Researcher: The target is a helix-turn-helix transcriptional regulator from Candidatus Saccharibacteria.

Target sequence: MILSLGAETKRYSALHRSLPGVTQKVLTEHLKQLERAGIVRRFFYPTIPPRVEYELTKTGLELLKLTGDITTWFDSHSEALHKSQKTYDKKRVTVLRRL

Starting binder: SSLLKIPLIASFILMGEETEDEKEREFYAEALNILSEVDDDDEDEDEQLRDAIERIASLAREYFGDDDDDDDDNSRGARSIGFFIYFARLALEQ

Predicted complex (target, then binder):
């Protein structure tokens, strides 16, 4: 479990570069929604020129962990779920034929 | 409520930043563009979000494929994203 990885401050330009095809307008609107929801925190650095960075809040880190856990759960169980569906579907053909 | 899209937005931005796979980055970017089309100005927001989620699910199948004949791990990320989207759809119906 890598709990500290999502706590790093990210520059806006780095986030934008990682999402080819997303305009500045769209990315900014999404980040504003996340800030309003308390998922990210915005940092203003009084450099020349000023720059903006984003960081996950504690709530944001909790959301990231939940998302990762759900993804991991499905990765770990997807084959078993699929086999269960196949077994259920086959009962009318394979099991009954043996009887 | 538009609050149900917050986990999707956060997940796609963060996964896009963390992945080294350019194909995954393109998928996350397109998914974010689809989510940006959900408009908060009418009462059909929940239906718009459901439609956006369906489009994103279809997009995931185009990008990563859906191998129903076996469950190889070559599209592990896409499969996990599909299940995450499935739960988001269920939460919208609550």
């Amino acid at each position: 479990m890598i709990l500290s990885l999502g706590a790093e401050t990210k520059r806006y330009s780095a986030l934008h570069r990682s999402l080819p095809g997303v305009t500045q307008k769209v990315l900014t609107e999404h980040l504003k929604q996340l800030e309003r929801a308390g998922i990210v925190r915005r940092f203003f650095y009084p450099t020349i020129p000023p720059r903006v960075e984003y960081e996950l809040t504690k709530t944001g880190l909790e959301l990231l962990k939940l998302t990762g856990d759900i993804t991991t759960w499905f990765d770990s169980h997807s084959e078993a779920l699929h086999k269960s569906q196949k077994t259920y579907d086959k009962k009318r053909v394979t099991v009954l034929r043996r009887l | 409520s538009s609050l149900l899209k917050i986990p999707l937005i956060a997940s796609f931005i963060l996964m896009g930043e963390e992945t080294e796979d350019e194909k995954e980055r393109e998928f996350y970017a397109e998914a974010l563009n689809i989510l940006s089309e959900v408009d908060d100005d009418d009462e059909d927001e929940d239906e718009q979000l459901r439609d956006a989620i369906e489009r994103i699910a279809s997009l995931a199948r185009e990008y990563f494929g859906d191998d129903d004949d076996d469950d190889d791990d070559n599209s592990r990320g896409a499969r996990s994203i599909g299940f995450f989207i499935y739960f988001a759809r269920l939460a919208l119906e609550q």

Modeller: All structures and binding outcomes here are computed, and none has been measured experimentally.

Researcher: What does p.Asp69Glu/p.Asp71Glu/p.Ser80Gln do to the binder?

Modeller: Predicted binding is unchanged. The loop mutations keep their negative charge and hardly reach the target. In helix 4, Ser80 grazes target Asp75, whereas the longer Gln rests against target Thr71, without apparent benefit. The starting design remains the incumbent.

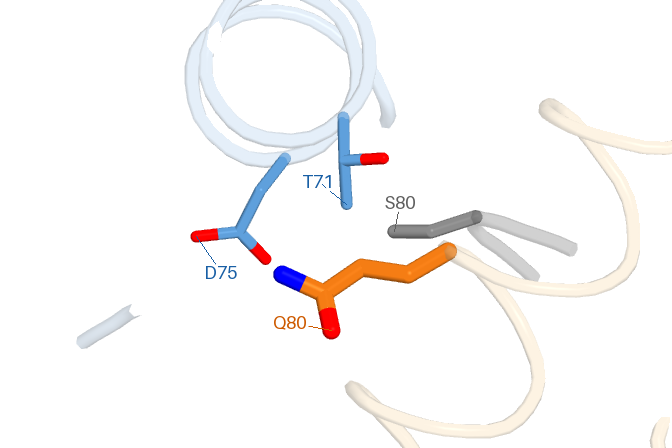
The binder's p.Ser80Gln is shown near target Thr71 and Asp75, with the old side chain gray, the new one orange and target residues blue. Dashes in these pictures mark polar contacts in a single prediction; some don't hold up in repeat predictions, and the text doesn't count them.

Researcher: And p.Tyr28Phe/p.Arg79Ser/p.Phe83Ser?

Modeller: Predicted binding holds steady, so the incumbent stays. Position 28 in helix 2 only brushes target Leu19, with or without its hydroxyl. In helix 4, position 79 remains peripheral and Ser83 still meets target Phe74, suggesting that a ring is dispensable there.

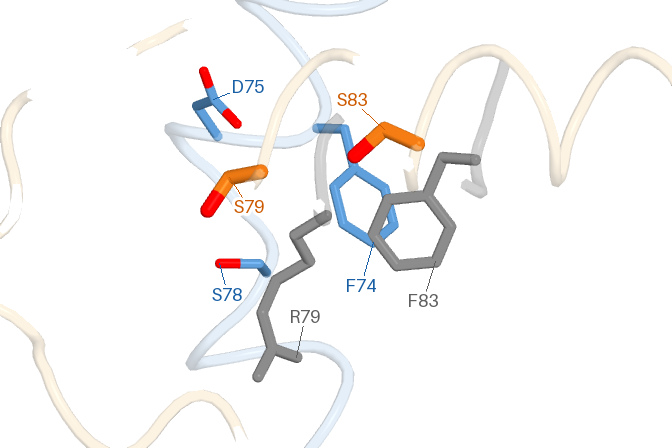
Here p.Phe83Ser and p.Arg79Ser appear with target Phe74, Asp75 and Ser78.

Researcher: What about p.Ile6Leu/p.Ser11Ala/p.Leu14Tyr, all in helix 1?

Modeller: Predicted binding is stronger, and this becomes the incumbent. Leu6 keeps target Gln33 and Ile39 but releases Leu34 and Ala37. Ala11 gives up serine's hydrogen bond to target Thr67. Tyr14 retains target Leu56 and Leu64 and also reaches Lys10. Its broad ring may cover that greasy patch better, though no mutation can be credited alone.

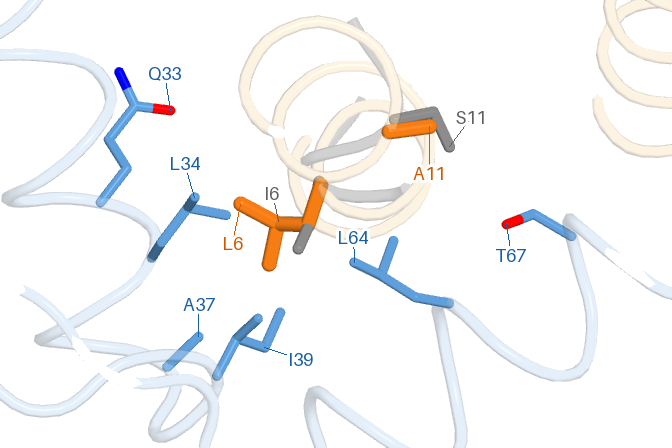
The mutations p.Ile6Leu and p.Ser11Ala are drawn with target Gln33, Leu34, Ala37, Ile39, Leu64 and Thr67.

Researcher: How does p.Gly16Ala/p.Ser36Gly/p.Phe83Tyr fare?

Modeller: Predicted binding is much weaker. Ala16 in helix 1 barely reaches the target, and Gly36 in helix 2 loses serine's contact with target Val26. Tyr83 adds hydrogen bonds to target Gln85 and the His82 backbone, but the binder shifts, and helix 1 loses packing against target Leu34 and Leu63. That loss may outweigh the new bonds.

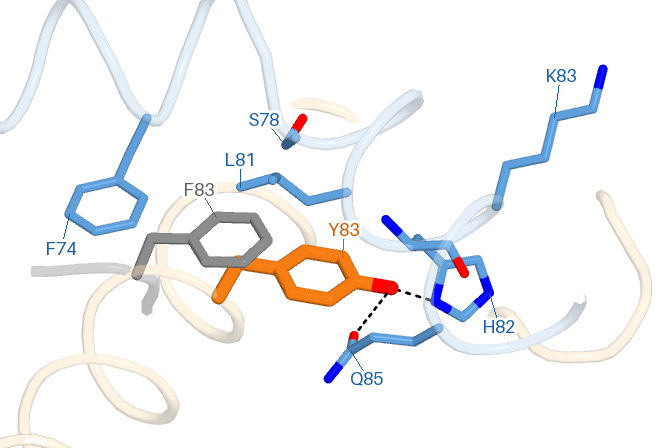
Target Phe74, Ser78, Leu81, His82 and Gln85 are shown around p.Phe83Tyr.

Researcher: What happens with p.Ala29Val/p.Phe83Tyr/p.Phe87Tyr?

Modeller: Predicted binding is reduced. In helix 2, Val29 extends alanine's contacts with target Leu19 and Pro20 to Gly21 and Val22. In helix 4, Tyr83 bonds to target Gln85 and Tyr87 gains Phe74. Meanwhile helix 1 loses target Leu15, Leu27 and Leu34, perhaps because added bulk changes how the binder sits.

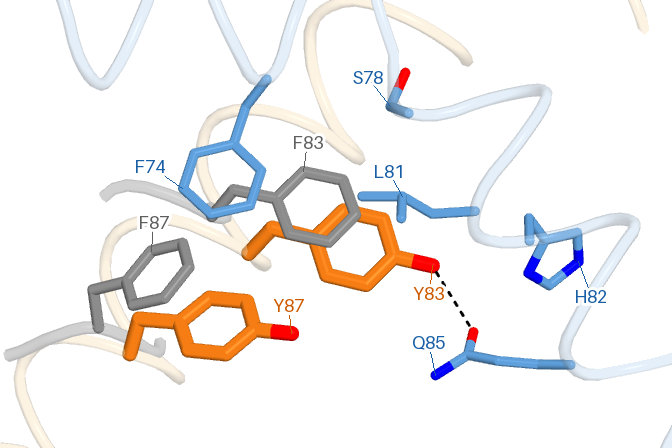
Both p.Phe83Tyr and p.Phe87Tyr appear with target Phe74, Ser78 and Gln85.

Researcher: And p.Lys5Phe/p.Leu6Phe/p.Phe87Leu?

Modeller: This is predicted to diminish binding sharply, and no reliable complex emerges. In the incumbent, Lys5 skims target Gln33, Leu6 sits against Gln33 and Ile39, and Phe87 has no lasting partner. Adjacent rings might crowd the start of helix 1, but that is conjecture.

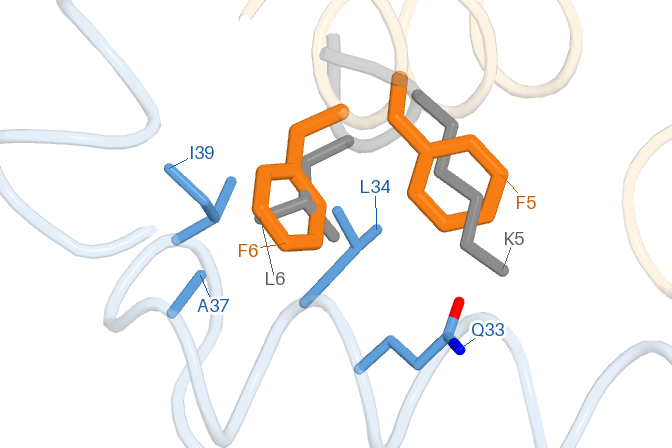
The pair p.Leu6Phe and p.Lys5Phe is shown with target Gln33, Leu34, Ala37 and Ile39.

Researcher: What comes of p.Ile13Leu/p.Glu17Leu/p.Ser80Gly?

Modeller: Weaker predicted binding. In helix 1, Ile13 nestles against target Leu27 and Leu31, which Leu13 only grazes, so the branching of the side chain may matter. Leu17 keeps target Leu15 but forfeits glutamate's salt bridge to Lys10. Position 80 stays marginal.

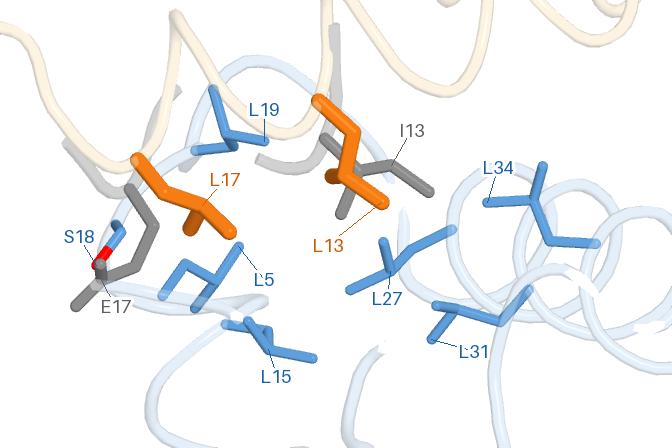
Here p.Glu17Leu and p.Ile13Leu appear with target Leu15, Ser18, Leu27 and Leu31.

Researcher: How about p.Tyr14Leu/p.Asn33Trp/p.Leu35Glu?

Modeller: Predicted binding is greatly reduced, with no dependable placement of the binder. The variant removes the ring lying on target Leu56 and Leu64. In helix 2 it replaces Asn33, which bonds to the target's Gly21 backbone, and puts a charge near target His30. The starting design docks with Leu14, so I suspect helix 2.

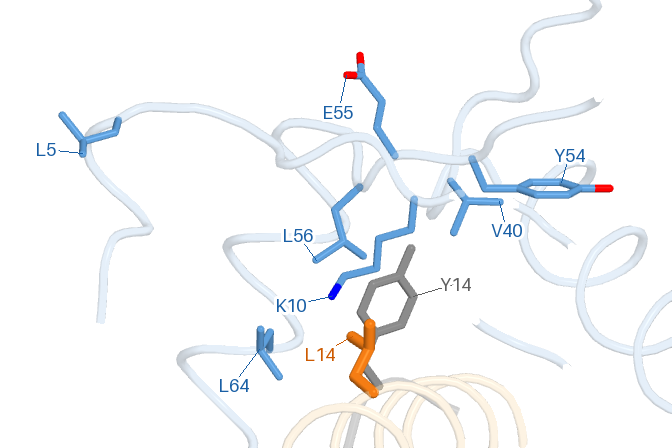
The mutation p.Tyr14Leu is drawn with target Lys10, Leu56 and Leu64.

Researcher: And p.Pro7Ala/p.Glu17Leu/p.Arg76Leu?

Modeller: Predicted binding stays level. Ala7 in helix 1 contacts target Leu63 as proline does, and Leu76 in helix 4 merely brushes target Asp75. Leu17 again drops the salt bridge to target Lys10, which therefore seems expendable. That casts more suspicion on the earlier p.Ile13Leu.

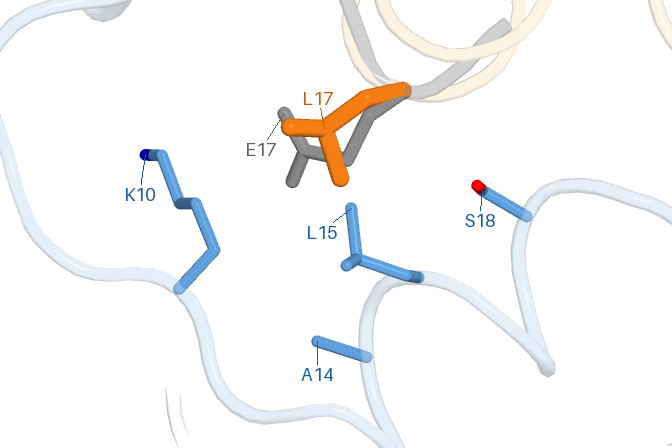
Target Lys10, Ala14, Leu15 and Ser18 accompany p.Glu17Leu.

Researcher: What does p.Leu35Ile/p.Arg76Gly/p.Phe83Pro give?

Modeller: No real change in predicted binding. Ile35 sits more firmly on target His30 than leucine does, position 76 has no steady partner either way, and Pro83 keeps target Phe74. Glycine and proline usually destabilize helices, so I wouldn't assume the fold is equally stable.

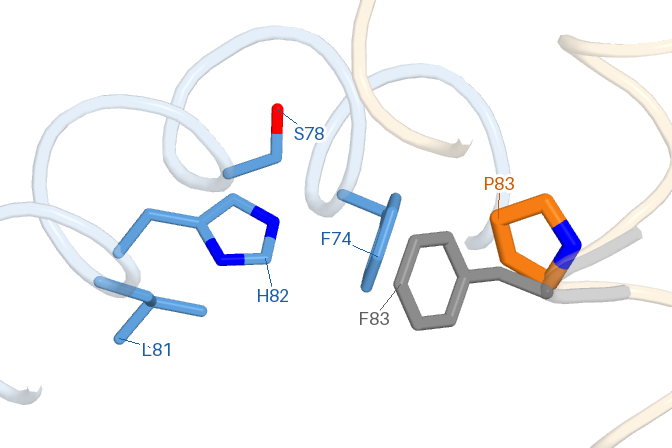
The mutation p.Phe83Pro appears with target Phe74, Ser78, Leu81 and His82.

Researcher: And p.Arg25Lys/p.Leu35Met/p.Arg79Gln?

Modeller: These are predicted to diminish binding. In helix 2, Lys25 keeps target Pro20 but loses arginine's contact with Ser18, while Met35 only skims His30. Gln79 loosens the contact with target Ser78. Since serine is tolerated at 79, losing arginine's reach at 25 is the likelier cause.

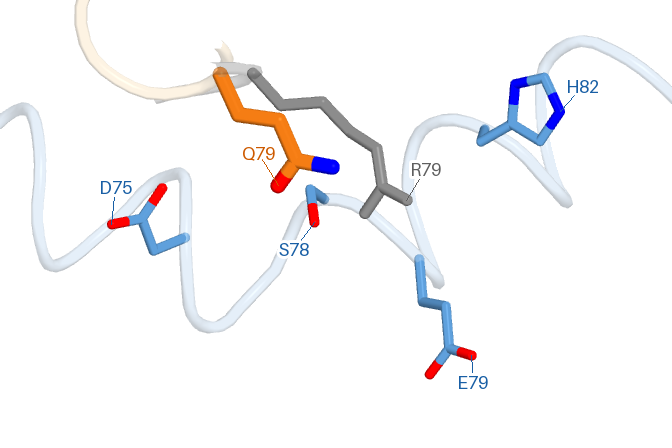
Here p.Arg79Gln is drawn with target Asp75, Ser78, Glu79 and His82.

Researcher: What about p.Glu17Leu/p.Ile81Leu/p.Phe83Tyr?

Modeller: Predicted binding is improved, making this the incumbent. Leu17 trades the salt bridge for packing against target Lys10 and Ala14, and keeps Leu15. The binder's Leu81 just reaches target Thr71, and Tyr83 adds Ser78 to Phe74. Nearby, the binder's Phe84 settles on target Ile70 and Phe74, and Ser80 bonds to Asp75. Leu17 and Tyr83 both occur in poorer variants, so the gain seems to depend on context.

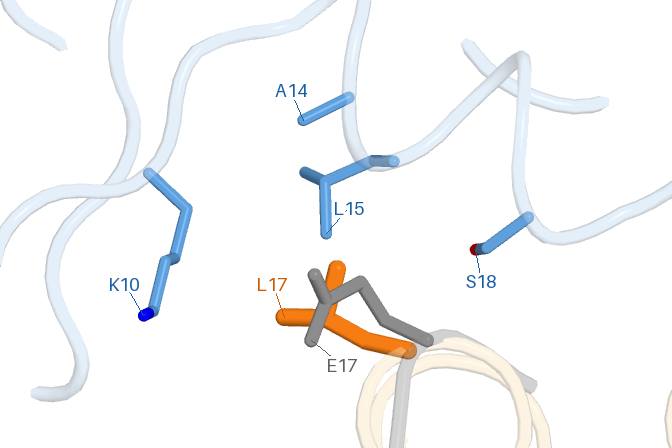
The mutation p.Glu17Leu is shown beside target Lys10, Ala14, Leu15 and Ser18.

Researcher: How does p.Leu6Val/p.Ser58Asp/p.Ser80Gly compare?

Modeller: Predicted binding is about the same, and the incumbent stands. Val6 keeps target Ile39 and exchanges Gln33 for Ala37. Position 58 in helix 3 makes no stable contact. Gly80 loses the hydrogen bonds to target Asp75, but the binder's Arg79 forms a salt bridge there, possibly compensating.

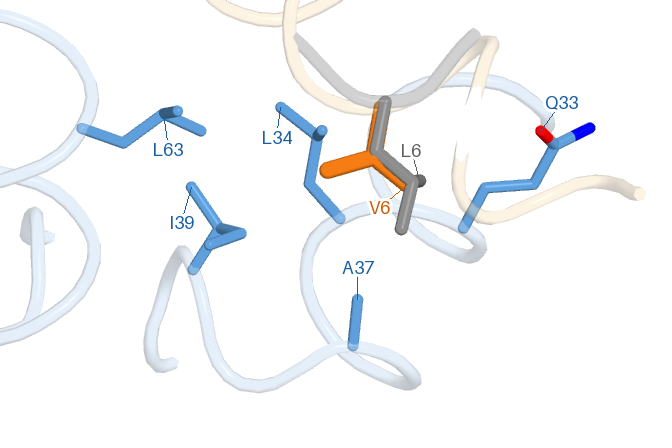
Target Gln33, Ala37 and Ile39 are drawn near p.Leu6Val.

Researcher: And p.Leu6Phe/p.Ala10Met/p.Phe84Leu?

Modeller: Predicted binding falls steeply. Phe6 adds target Ala37. In helix 1, Ala10 fits against target Leu34, whereas the longer Met lies on Leu63 and Leu64. Leu84 keeps target Ile70 but swaps Phe74 for Thr71. The binder's Arg25 also loses target Ser18 and Pro20, suggesting that bulk on helix 1 disturbs distant contacts.

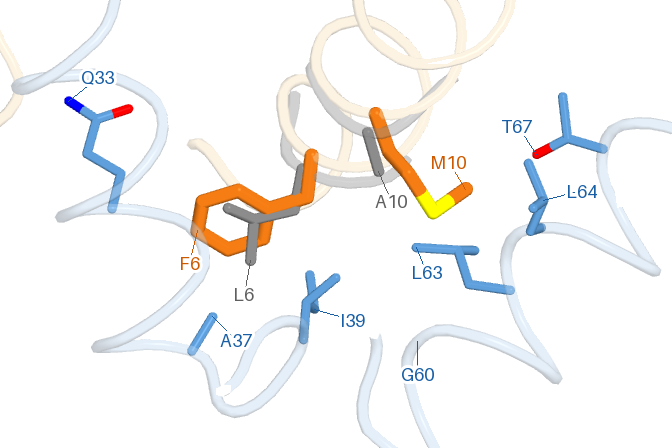
Both p.Leu6Phe and p.Ala10Met appear with target Gln33, Ala37, Ile39, Leu63 and Leu64.

Researcher: What about p.Glu26Phe/p.Leu32Ser/p.Ser36His, in helix 2?

Modeller: Predicted binding is far weaker. Phe26 gains a firmer contact with target Pro20, and His36 spreads from target Val26 to Glu29 and His30. Ser32 keeps the backbone hydrogen bond to target His30 but loses leucine's packing on Leu19 and His30. Additions around it probably cannot replace that hydrophobic cover.

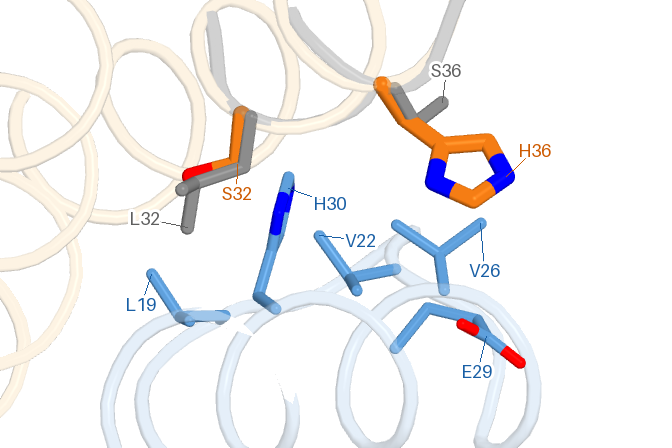
Here p.Leu32Ser and p.Ser36His are shown with target Leu19, Val26, Glu29 and His30.

Researcher: And p.Leu6Tyr/p.Gly77Gln/p.Phe84Tyr?

Modeller: Predicted binding is reduced. Tyr6 adds target Leu34 and Ala37, Gln77 loses glycine's slight contacts from helix 4, and Tyr84 retains target Ile70 and Phe74. The contacts don't explain the decline, though burying hydroxyls against hydrophobic surfaces can be costly.

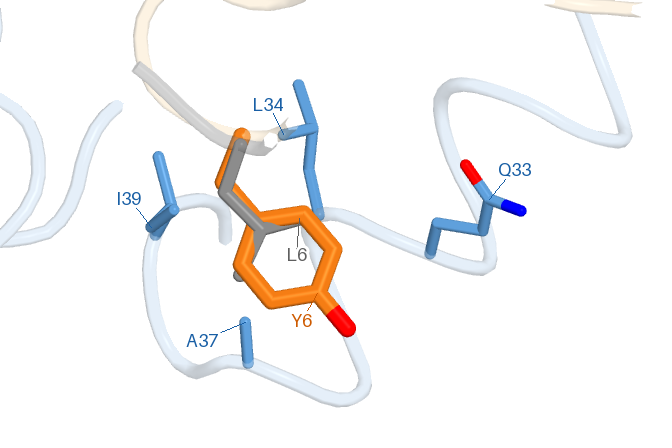
The mutation p.Leu6Tyr is drawn with target Gln33, Leu34, Ala37 and Ile39.

Researcher: What follows from p.Tyr14Ile/p.Ala29Val/p.Phe87Tyr?

Modeller: Markedly weaker predicted binding. Ile14 keeps target Leu64 but loses Leu56, and Tyr87 keeps target Phe74 but loses Leu81. Val29 again extends along the target's loop to Val22, and again the binder's Ile13 leaves target Leu27. Val29 and Tyr87 always appear together, so their effects cannot be separated.

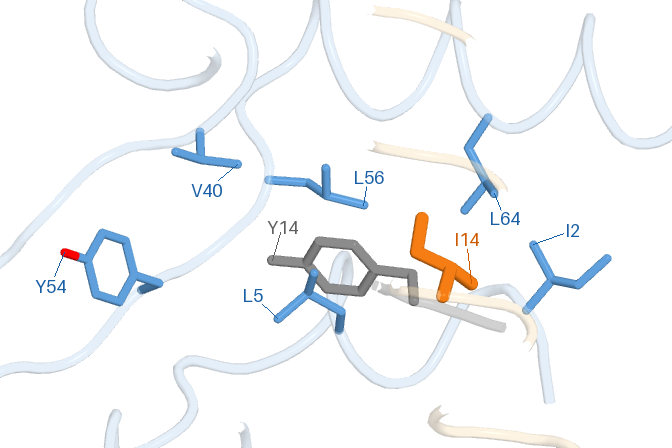
Target Val40, Tyr54, Leu56 and Leu64 are shown around p.Tyr14Ile.

Researcher: How about p.Ile9Val/p.Glu18Arg/p.Ala29Lys?

Modeller: Predicted binding drops heavily, leaving no trustworthy arrangement to inspect. In helix 1, valine shortens a side chain resting on target His30 and Leu34, and Arg18 reverses a charge near target Leu5. Lysine may be too long for alanine's place against target Leu19 and Pro20.

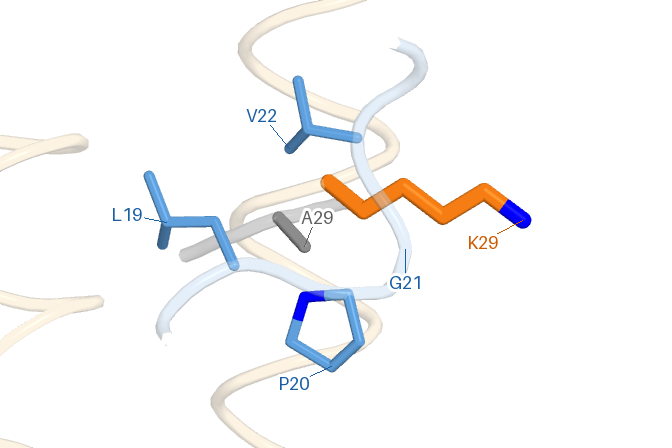
The mutation p.Ala29Lys appears with target Leu19, Pro20, Gly21 and Val22.

Researcher: And p.Met15Ser/p.Ala29Met/p.Phe87Glu?

Modeller: This is predicted to diminish binding severely, and the binder's placement is uncertain. Met15 in helix 1 only grazes target Thr71, but Glu87 puts a charge where phenylalanine covers target Phe74 and Leu81. Met29 is uncharged, hinting that size matters at that position, although the other mutations could be responsible.

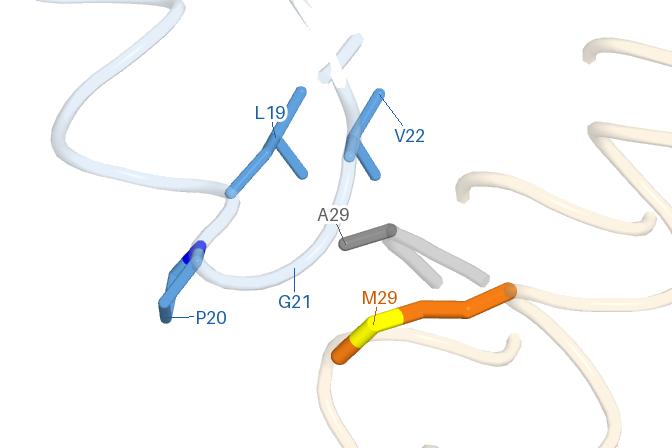
Here p.Ala29Met is drawn with target Leu19, Pro20, Gly21 and Val22.

Researcher: Which design is best overall?

Modeller: The incumbent, carrying p.Ile6Leu/p.Ser11Ala/p.Leu14Tyr/p.Glu17Leu/p.Ile81Leu/p.Phe83Tyr. Its predicted binding is stronger than the starting design's, and its interface is modelled with confidence.

Final binder: SSLLKLPLIAAFIYMGLETEDEKEREFYAEALNILSEVDDDDEDEDEQLRDAIERIASLAREYFGDDDDDDDDNSRGARSLGYFIYFARLALEQ

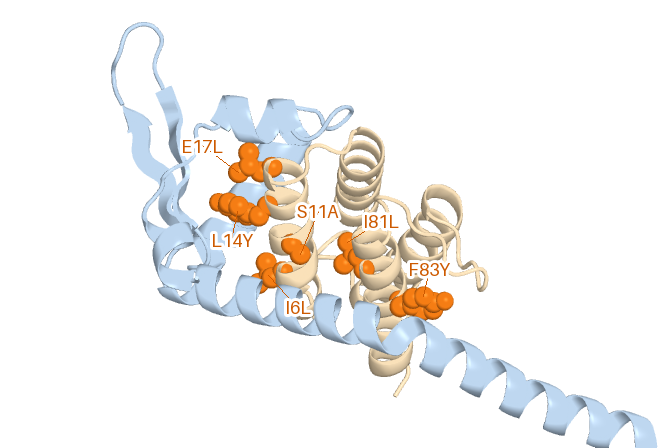
The whole final complex shows the target in pale blue, the binder in pale orange and side chains that differ from the start as orange spheres.

Researcher: What does this target want from a binder?

Modeller: The predictions favor closely fitted hydrophobic contacts from three helices, though every variant combines mutations, so individual preferences are inferred. On helix 1, they favor an aliphatic residue at 6 against target Ile39, Ile9 and a small Ala10 against Leu34, Ile13 against Leu27, and Tyr14 over Leu56 and Leu64. Leucine at 17 can replace the salt bridge.

On helix 2, they favor Arg25 and a small Ala29 against the target's Ser18 to Pro20 stretch, Leu32 over Leu19 and His30, Asn33 bonding to the Gly21 backbone, and Ser36 beside Val26. On helix 4, Phe84 and Phe87 cover the hydrophobic surface around target Phe74, while positions 76, 80 and 83 are more forgiving.

They disfavor rings at binder position 6, larger residues at 10 or 29, and polar replacements at 32, 84 or 87. Extra contacts at the edges tend not to help when the packing of helices 1 and 2 is lost.